Side-chain replacements in an antibody Fv modelled against SsrA-binding protein

Target, SsrA-binding protein from the Parcubacteria group (possibly a single domain): MELAVNRSARFEYETLESTEAGIQLTGGEVKSIRAGHMSLQGAFIIMRGGEAWLVNANVPPYQGINTRGDYDPTRPRKLLLHRRELETLAGASAQKGLTLVPIRVYTRGARIKMEFALARRKKKGDKRAAIREREDKKTIERALRRSDA

Starting Fv: VH: EVQLQESGPSLVKPSQTLSLTCSVTGDSSSINGLSWIRKFPGNKLEYMGYIFFNGYKDYHPSLKSRISITRDTSKNQYYLQLNSVTTEDTATYYCASFEVDVWGAGTTVTVSS VL: DIVLTQSPATLSVTPGDSVSLSCRASQSISNYLHWYQQKSHESPRLLIKYASTRVSGIPSRFSGSGSGTDFTLSINSVETEDFGMYFCQQDRSFLSTFGGGTKLEIK

Here is the predicted structure of the unmutated complex.
């Protein structure tokens, strides 16, 4: 069951390979997301500290559960991945001009999961976009091959 | 490649606001954001905070009440404001990529009457 | 807050000596520990990432080891260009922290 979709991702990014992850959430955040209140607009994923982090995803408080004055609805949230997956993504995302972008959040059984993709940001009106896009594909292919080693 | 350069005043009076600029040149799309770091006269480094290209930011708790990190995407510039400075804010200020693998040259700021 | 404690504060050696620099974390940071060099009048330079992975272009005389709370930067046969400050940094936490530094100086 889809709970949130990044509606702008296909317009802002050229995606290549997707991955599934869990999200480290509080109980109040789980309730808010299951109620359909999560927004992925403007969210992205970074690799830092050997982990993958969902940044700028908005999870509003659910019926005051998260509102003791210190709740940040856009707080960075750790993605739950196997170590091998983290190592692969760290290598791939380190390539110039590549980023990790959330695609959608959904349920799998009792758990909340996220699909995200390795992608290149598109630039409006760039006459050199075709040349850059070709180089980006080569870079992504090298990053993926290196990570498999 | 990307290059970072700090600019701003070298002398600020106590109680005033320190304002610094980090200019990004070269391939600015190769960084996802910017960190501000300072080095005190005793060679201690302090990570002050960061901002992503989309404006999301966070600050060291000890500075949270008086720090502001902002950006202007049209100019490829990032900004640091530190309010109510004291002589203890005398340091060399660096901007660095969010990943802290590319550093600016640093700018020394003295807070003195 | 994760505190990184570097020791010794100063290390005086002759070129050709082999040395070890210590960084201790106040809690486990797994391998999320990085080493920087800062020479006089220069910005910091990343040497070692993830405790033991040497950055491309860094001489092989630099090596890192450790995990958890205890980490070591080793310099085998110090060269005159190696004198300066050395810092450890952890990024296990999202707001990262630095150690207090070790000054490597000529005896």
């Amino acid at each position: 069951m889809e709970l949130a979709v990044n509606r702008s991702a296909r317009f802002e990014y050229e995606t290549l390979e997707s991955t599934e992850a869990g999200i480290q959430l509080t109980g109040g955040e789980v309730k808010s997301i299951r109620a359909g209140h999560m927004s992925l607009q403007g969210a992205f994923i970074i690799m830092r500290g050997g982990e993958a982090w969902l940044v700028n995803a908005n999870v509003p408080p659910y019926q005051g559960i998260n509102t003791r004055g210190d709740y940040d609805p856009t707080r960075p949230r750790k993605l739950l991945l196997h170590r091998r997956e983290l190592e692969t993504l760290a290598g791939a995302s380190a390539q110039k001009g590549l980023t990790l972008v959330p695609i959608r959040v959904y349920t799998r059984g009792a758990r909340i999961k996220m699909e995200f993709a390795l992608a290149r940001r598109k630039k409006k009106g760039d006459k050199r976009a075709a040349i850059r896009e070709r180089e980006d594909k080569k870079t992504i292919e090298r990053a993926l091959r290196r990570s498999d080693a | 490649e990307v290059q970072l350069q700090e600019s701003g005043p070298s002398l600020v009076k106590p109680s005033q606001t320190l304002s610094l600029t980090c200019s990004v040149t070269g391939d600015s799309s190769s960084i996802n954001g910017l960190s501000w770091i300072r080095k005190f006269p005793g060679n201690k480094l302090e990570y002050m905070g960061y901002i992503f290209f989309n404006g999301y930011k966070d600050y060291h708790p000890s500075l949270k009440s008086r720090i502001s990190i902002t950006r202007d995407t049209s100019k490829n510039q990032y900004y640091l404001q530190l309010n109510s400075v004291t002589t203890e804010d005398t340091a060399t200020y660096y901007c660095a990529s969010f990943e802290v693998d590319v550093w600016g040259a640093g700018t020394t700021v003295t807070v003195s009457s | 807050d994760i505190v990184l404690t570097q020791s010794p504060a100063t290390l005086s050696v002759t070129p050709g000596d082999s040395v070890s620099l210590s960084c201790r974390a106040s809690q486990s940071i797994s391998n999320y520990l990085h080493w920087y060099q800062q020479k006089s009048h220069e910005s910091p330079r990343l040497l070692i990432k993830y405790a033991s992975t040497r950055v491309s272009g860094i001489p092989s005389r630099f090596s890192g080891s450790g995990s958890g709370t205890d980490f070591t930067l080793s310099i085998n046969s110090v060269e005159t260009e190696d004198f300066g400050m050395y810092f450890c940094q952890q990024d296990r936490s999202f707001l990262s922290t630095f150690g207090g530094g070790t000054k490597l100086e000529i005896k």

The site comprises strand residues of the target, including Phe44, Ile46, Arg48, Trp53 and Val55, and loop residues such as Gly49, Gly50, Pro76 and Lys96. In the starting model, the second loop of the heavy chain (HC) covers Phe44, Ile46 and Val55, while the light chain (LC) meets Arg48, Gly49, Gly50 and Trp53. Residues are numbered sequentially along each chain, and antibody residues carry the prefix HC or LC. All structures and effects are computed, and none has been confirmed by experiment. Each candidate derives from, and is compared with, the best design so far, called the incumbent.

(1) HC F52I is predicted to be deleterious. HC Phe52, in CDR-H2, rests against target Phe44 and Ile46, whereas the isoleucine variant cannot be placed on the target with confidence. The starting pose may depend on the ring's broad nonpolar surface. The starting design remains the incumbent.

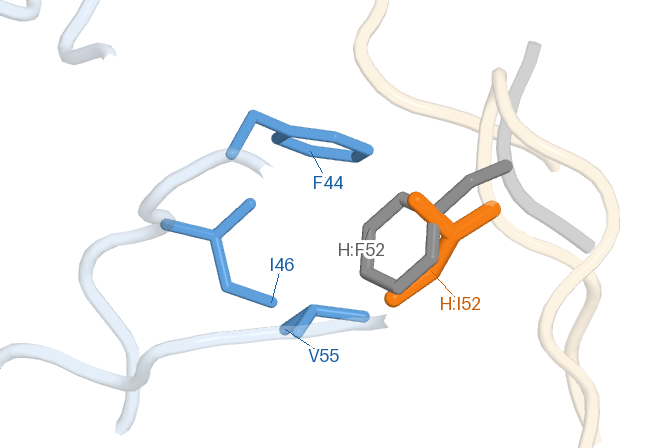
HC F52I beside target Phe44, Ile46 and Val55, with the old side chain in gray, the new one in orange and target residues in blue. The close-ups each come from a single predicted structure, whose polar contacts are dashed; the text follows the consensus of the predictions, so the two can differ.

(2) HC F53N, HC F98Y and LC F94L together give a large predicted gain. The Fv shifts on the target. HC Phe53 only grazes target Phe44 and Arg121, and HC Asn53 is similarly peripheral, near Ser93 and Leu98. In CDR-H3, HC Tyr98 gives up the phenylalanine's contact with Ile46 but both lies against Arg48 and hydrogen-bonds to it. In CDR-L3, LC Leu94 retains the contacts with Ile46, Trp53 and Pro76 and the backbone hydrogen bond to Arg48, against which it now also packs. Elsewhere, HC Ser29 reaches Lys96, HC Tyr56 reaches Ile46, and LC Ser93 forms a backbone hydrogen bond with Arg48. Closer engagement of this arginine may underlie the gain, although the comparison cannot apportion credit. All three replacements enter the incumbent.

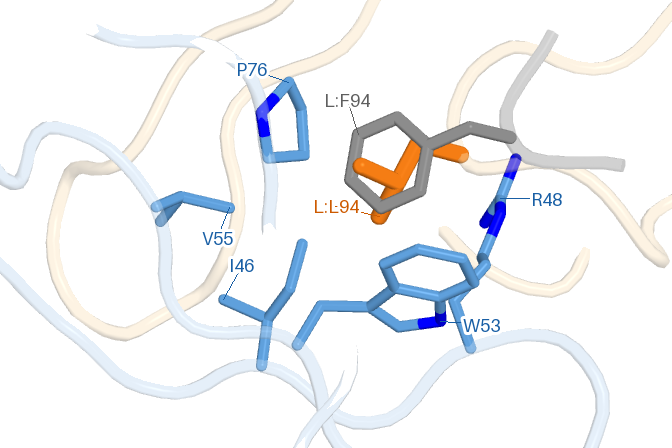
LC F94L with target Ile46, Arg48, Trp53, Val55 and Pro76.

(3) With HC N32F, predicted affinity decreases. HC Asn32, in CDR-H1, scarcely reaches target Ala94, while the phenylalanine settles against Phe44 and Ile46 in an altered pose. CDR-H2 gains contacts with Val55, Asn56 and Pro76, but HC Tyr56 leaves Ile46 and HC Ser29 leaves Lys96. The added ring seems to compete for surface that is already well covered, and it is not retained.

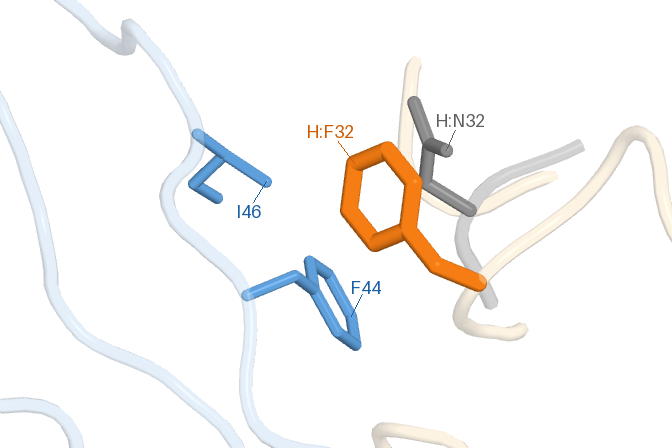
HC N32F with target Phe44 and Ile46, the previous binder superposed on the new pose.

(4) HC Y56F is predicted to be neutral. Either ring at this CDR-H2 position lies across target Ile46, Val55 and Asn56, which suggests that the hydroxyl contributes little. The incumbent keeps tyrosine.

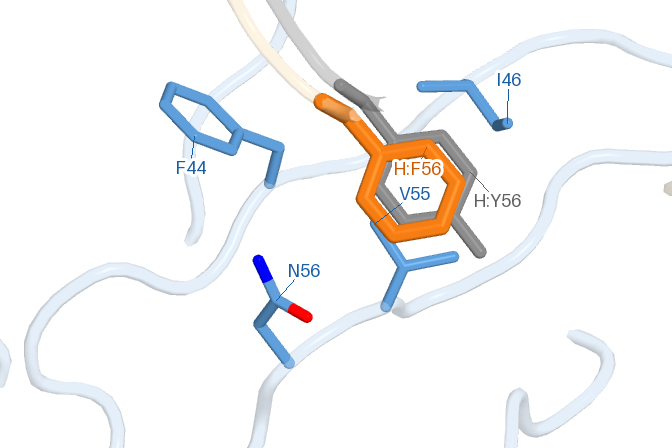
HC Y56F with target Phe44, Ile46, Val55 and Asn56.

(5) The reversion HC N53F leaves predicted affinity essentially unchanged. The ring contacts target Gly97, Leu98 and Thr99, a region the asparagine only brushes, while HC Tyr98 ceases to pack against Arg48. These changes may offset each other. The result also suggests that HC F53N is not the main source of the gain in candidate 2. Asparagine stays.

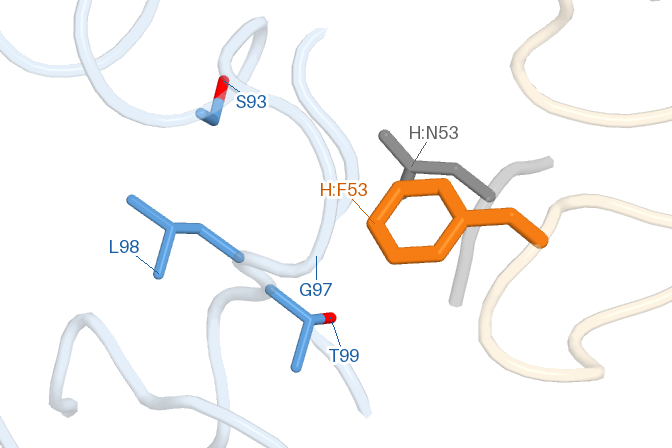
HC N53F with target Ser93, Gly97, Leu98 and Thr99.

(6) HC S28W has no appreciable effect on predicted binding. Neither serine nor tryptophan at this CDR-H1 position maintains contact with the target, so the large nonpolar side chain apparently has nothing to bury itself against. The incumbent is unchanged.

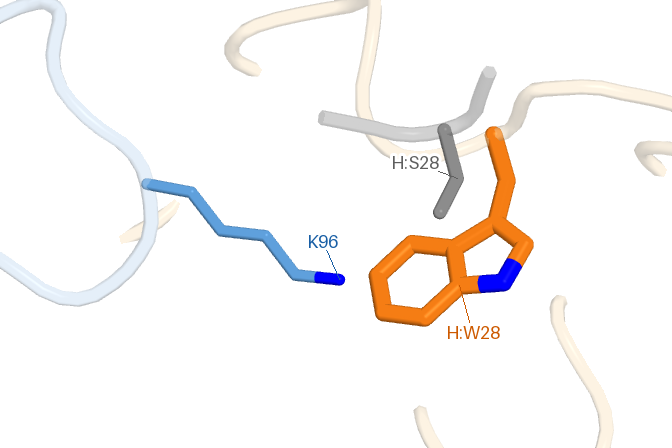
HC S28W with target Lys96.

(7) HC Y56N is predicted to diminish binding sharply. Of the tyrosine's partners, target Ile46, Val55 and Asn56, the asparagine keeps only Val55. The side-chain hydrogen bond from HC Tyr98 to Arg48 gives way to a backbone one, and LC Ser93 loses its bond to Arg48. New contacts, HC Tyr50 with Ile46 and a salt bridge from HC Lys64 to Asp72, do not make up the difference. Read with candidate 4, this points to the ring as the useful part of HC Tyr56, which is kept.

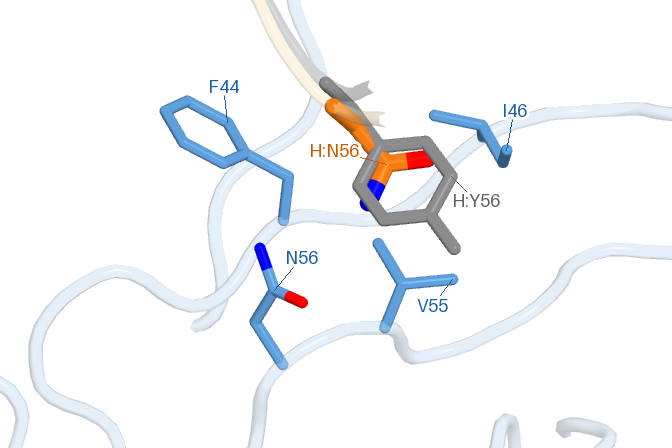
HC Y56N with target Phe44, Ile46, Val55 and Asn56.

(8) For LC D91S, predicted affinity increases. LC Asp91, in CDR-L3, makes a backbone-to-backbone hydrogen bond with target Gly49, and the serine instead makes a backbone hydrogen bond with Arg48. Meanwhile HC Tyr98 largely disengages from Arg48, and LC Leu94 loses its hydrogen bond to it. The contacts alone do not explain the gain, though a small neutral residue may be easier to bury than a carboxylate that forms no salt bridge. This candidate becomes the incumbent.

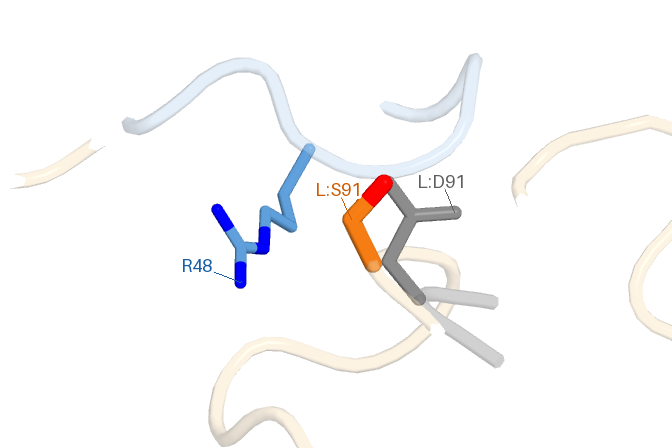
LC D91S with target Arg48.

(9) HC Y56D brings a large predicted loss. The tyrosine's packing on target Ile46, Val55 and Asn56 is replaced by no reliable binding mode. Like asparagine, aspartate is short and polar, and its charge probably suits this mostly nonpolar patch poorly. The replacement is discarded.

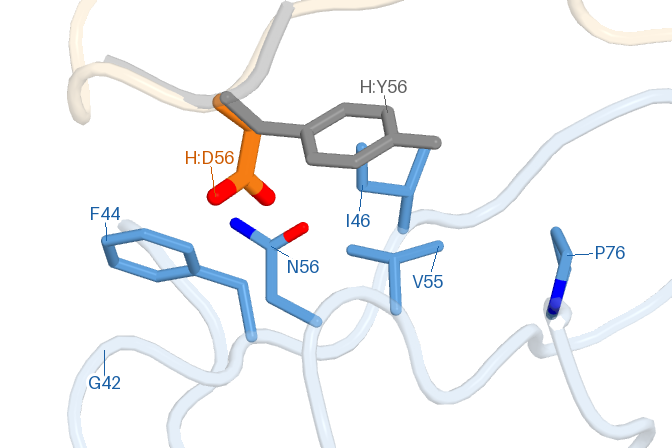
HC Y56D superposed on the earlier pose, with target Gly42, Phe44, Ile46, Val55, Asn56 and Pro76.

(10) HC F52I, applied to the present incumbent, is predicted to be beneficial. HC Phe52 by now contacts only target Ile46, which the isoleucine touches just lightly, and HC Tyr56 extends its packing to Phe44. The smaller residue may make room for the tyrosine. The contrast with candidate 1, where HC Phe52 itself covers Phe44, shows that one replacement can have opposite predicted effects in different backgrounds. HC Ile52 is carried forward.

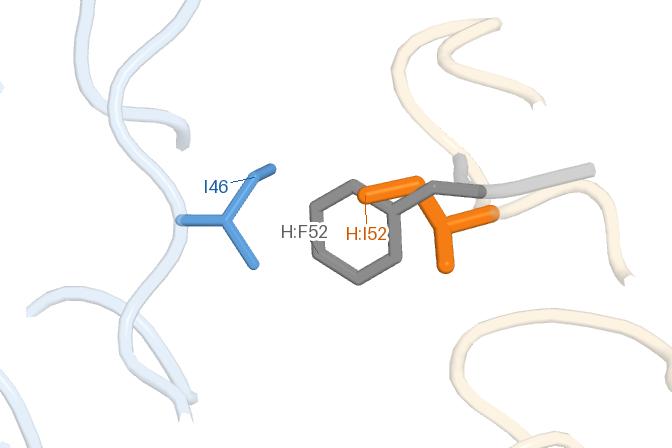
HC F52I with target Ile46.

(11) Predicted affinity is lower with the reversion HC Y98F. HC Tyr98 makes only marginal contact with target Ile46 and Arg48, whereas the phenylalanine packs against Arg48 and forms a backbone hydrogen bond with it. LC Leu94 also regains its bond to Arg48. These added contacts do not account for the loss, but the comparison favors keeping the hydroxyl, and tyrosine is retained.

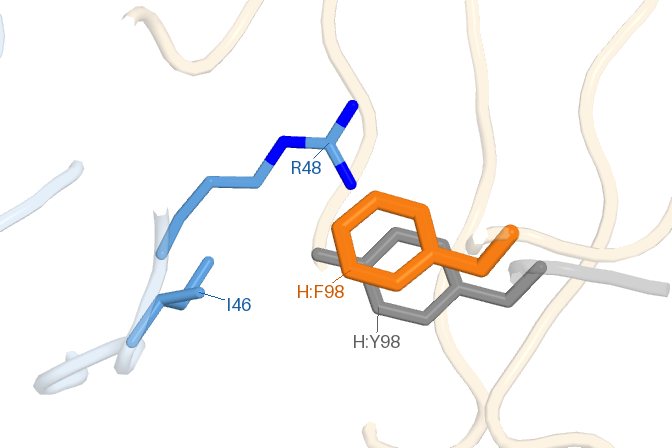
HC Y98F with target Ile46 and Arg48.

(12) The combination of HC Y56N, LC Y32D and LC S91H is predicted to be strongly deleterious. No dependable pose is obtained. In the incumbent, HC Tyr56 spans target Phe44, Ile46, Val55 and Asn56, LC Tyr32 in CDR-L1 lies over Gly49 and Gly50 and bonds to the Gly50 backbone, and LC Ser91 bonds to Arg48. Candidate 7 makes HC Y56N a likely contributor, but the LC effects cannot be separated. None is adopted.

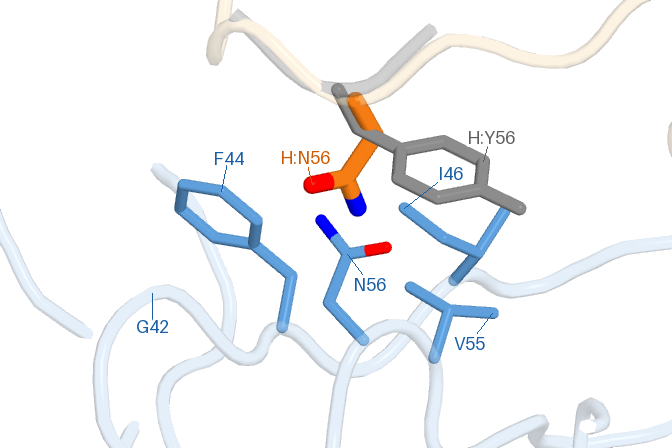
HC Y56N superposed on the earlier pose, with target Gly42, Phe44, Ile46, Val55 and Asn56.

(13) With HC N54E, LC S93Q and LC S96Y, predicted affinity decreases steeply. The complex again has no well-defined arrangement. In the incumbent, HC Asn54 rests on target Phe44 and hydrogen-bonds to Thr99, while LC Ser93 (through a backbone bond) and LC Ser96 engage Arg48. Every new side chain is larger, so crowding is plausible, but no single replacement can be blamed. The incumbent stands.

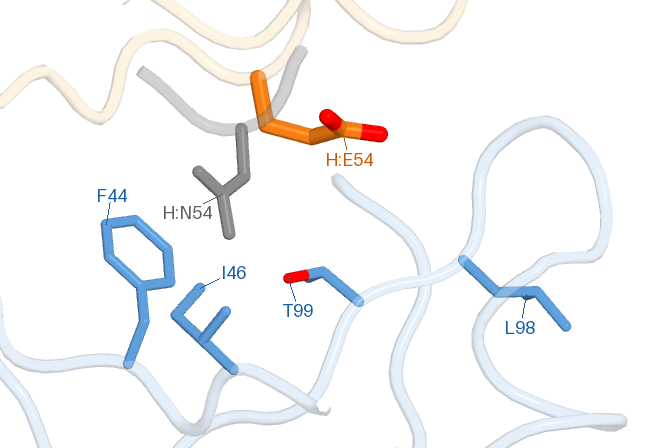
HC N54E superposed on the earlier pose, with target Phe44, Ile46, Leu98 and Thr99.

(14) LC R92Q, LC S93W and LC L94I jointly produce a large predicted loss. LC Gln92 keeps the arginine's hydrogen bond to the target Gly49 backbone and adds packing there. LC Trp93 keeps the backbone bond to Arg48 and reaches Trp53, and LC Ile94 has the same partners as leucine. The contacts therefore offer no explanation; lost positive charge or strain in CDR-L3 are possibilities. The set is rejected.

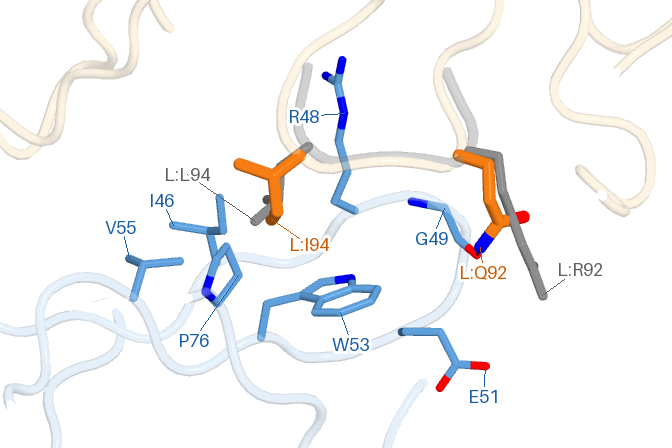
LC L94I and LC R92Q with target Ile46, Arg48, Gly49, Glu51, Trp53, Val55 and Pro76.

(15) Predicted affinity is much lower with HC S29V, HC Y56W and LC S93R. HC Val29 loses the serine's contact with target Lys96, and HC Trp56 retains Val55 and Asn56 but not Phe44 or Ile46. LC Arg93 loses the backbone bond to Arg48 and brings a like charge near it, although HC Tyr98 resumes packing there. Any of the three replacements could be responsible, and none is kept.

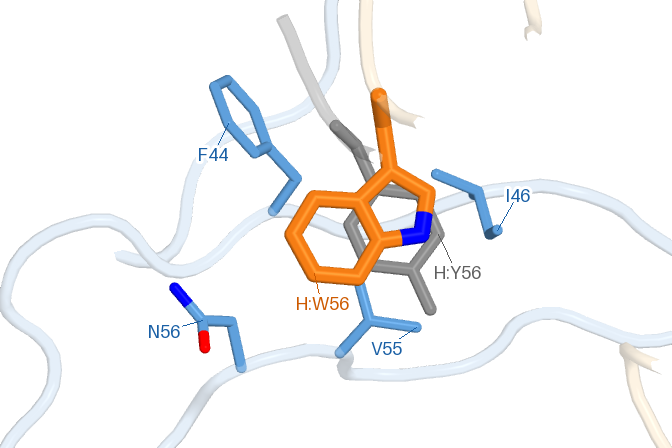
HC Y56W with target Phe44, Ile46, Val55 and Asn56.

(16) LC R92E is predicted to diminish binding greatly. LC Arg92 hydrogen-bonds to the target Gly49 backbone, whereas the glutamate forms a salt bridge with Lys78 but sits close to Glu51. LC Tyr32 loses its bond to Gly50, and LC Ser93 and LC Ser96 lose theirs to Arg48. HC Tyr47 and HC Tyr98 gain contacts with Arg48, and the latter bonds to the Met47 backbone. Charge repulsion and the disrupted LC hydrogen bonds probably outweigh these additions. Arginine is retained.

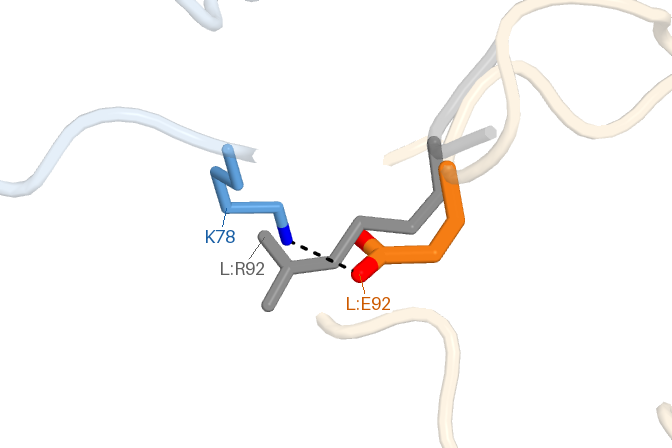
LC R92E with target Lys78, the previous binder superposed on the new pose.

The best design overall is candidate 10, which carries HC F52I, HC F53N, HC F98Y, LC D91S and LC F94L. Its interface is modelled with confidence, and its predicted affinity is far higher than that of the starting Fv.

Final Fv: VH: EVQLQESGPSLVKPSQTLSLTCSVTGDSSSINGLSWIRKFPGNKLEYMGYIINNGYKDYHPSLKSRISITRDTSKNQYYLQLNSVTTEDTATYYCASYEVDVWGAGTTVTVSS VL: DIVLTQSPATLSVTPGDSVSLSCRASQSISNYLHWYQQKSHESPRLLIKYASTRVSGIPSRFSGSGSGTDFTLSINSVETEDFGMYFCQQSRSLLSTFGGGTKLEIK

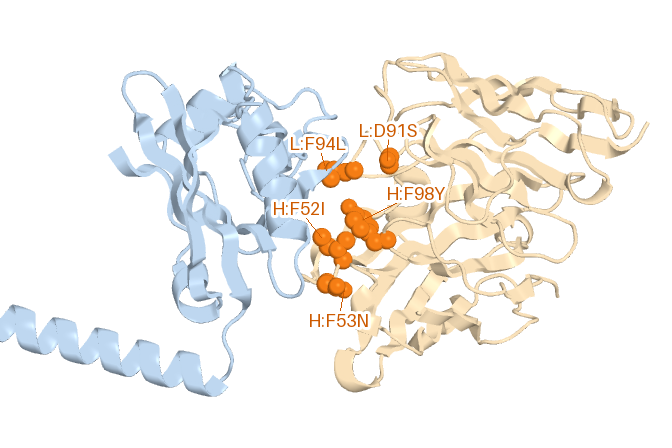
The final complex, with the target in pale blue, the binder in pale orange and side chains that differ from the start as orange spheres.

The predictions favor a binder that covers the target's nonpolar strand surface while hydrogen-bonding to Arg48 and the adjoining glycines. On the nonpolar side, they favor tyrosine or phenylalanine at HC 56, over Phe44, Ile46 and Val55, with isoleucine at HC 52 once the other replacements are present. LC Leu94 covers Ile46, Trp53 and Pro76, and HC Asn54 links Phe44 and Thr99, although neither is tested alone. On the polar side, the favored design has small serines at LC 91, 93 and 96 around Arg48, with LC Arg92 and LC Tyr32 bonded to the Gly49 and Gly50 backbone. Tyrosine is preferred to phenylalanine at HC 98, while HC 28 and HC 53 appear tolerant. The predictions disfavor short polar residues at HC 56, an extra ring at HC 32 and a negative charge at LC 92, near target Glu51. Larger side chains at the CDR-L3 serines also fare poorly, though only in combination with other replacements.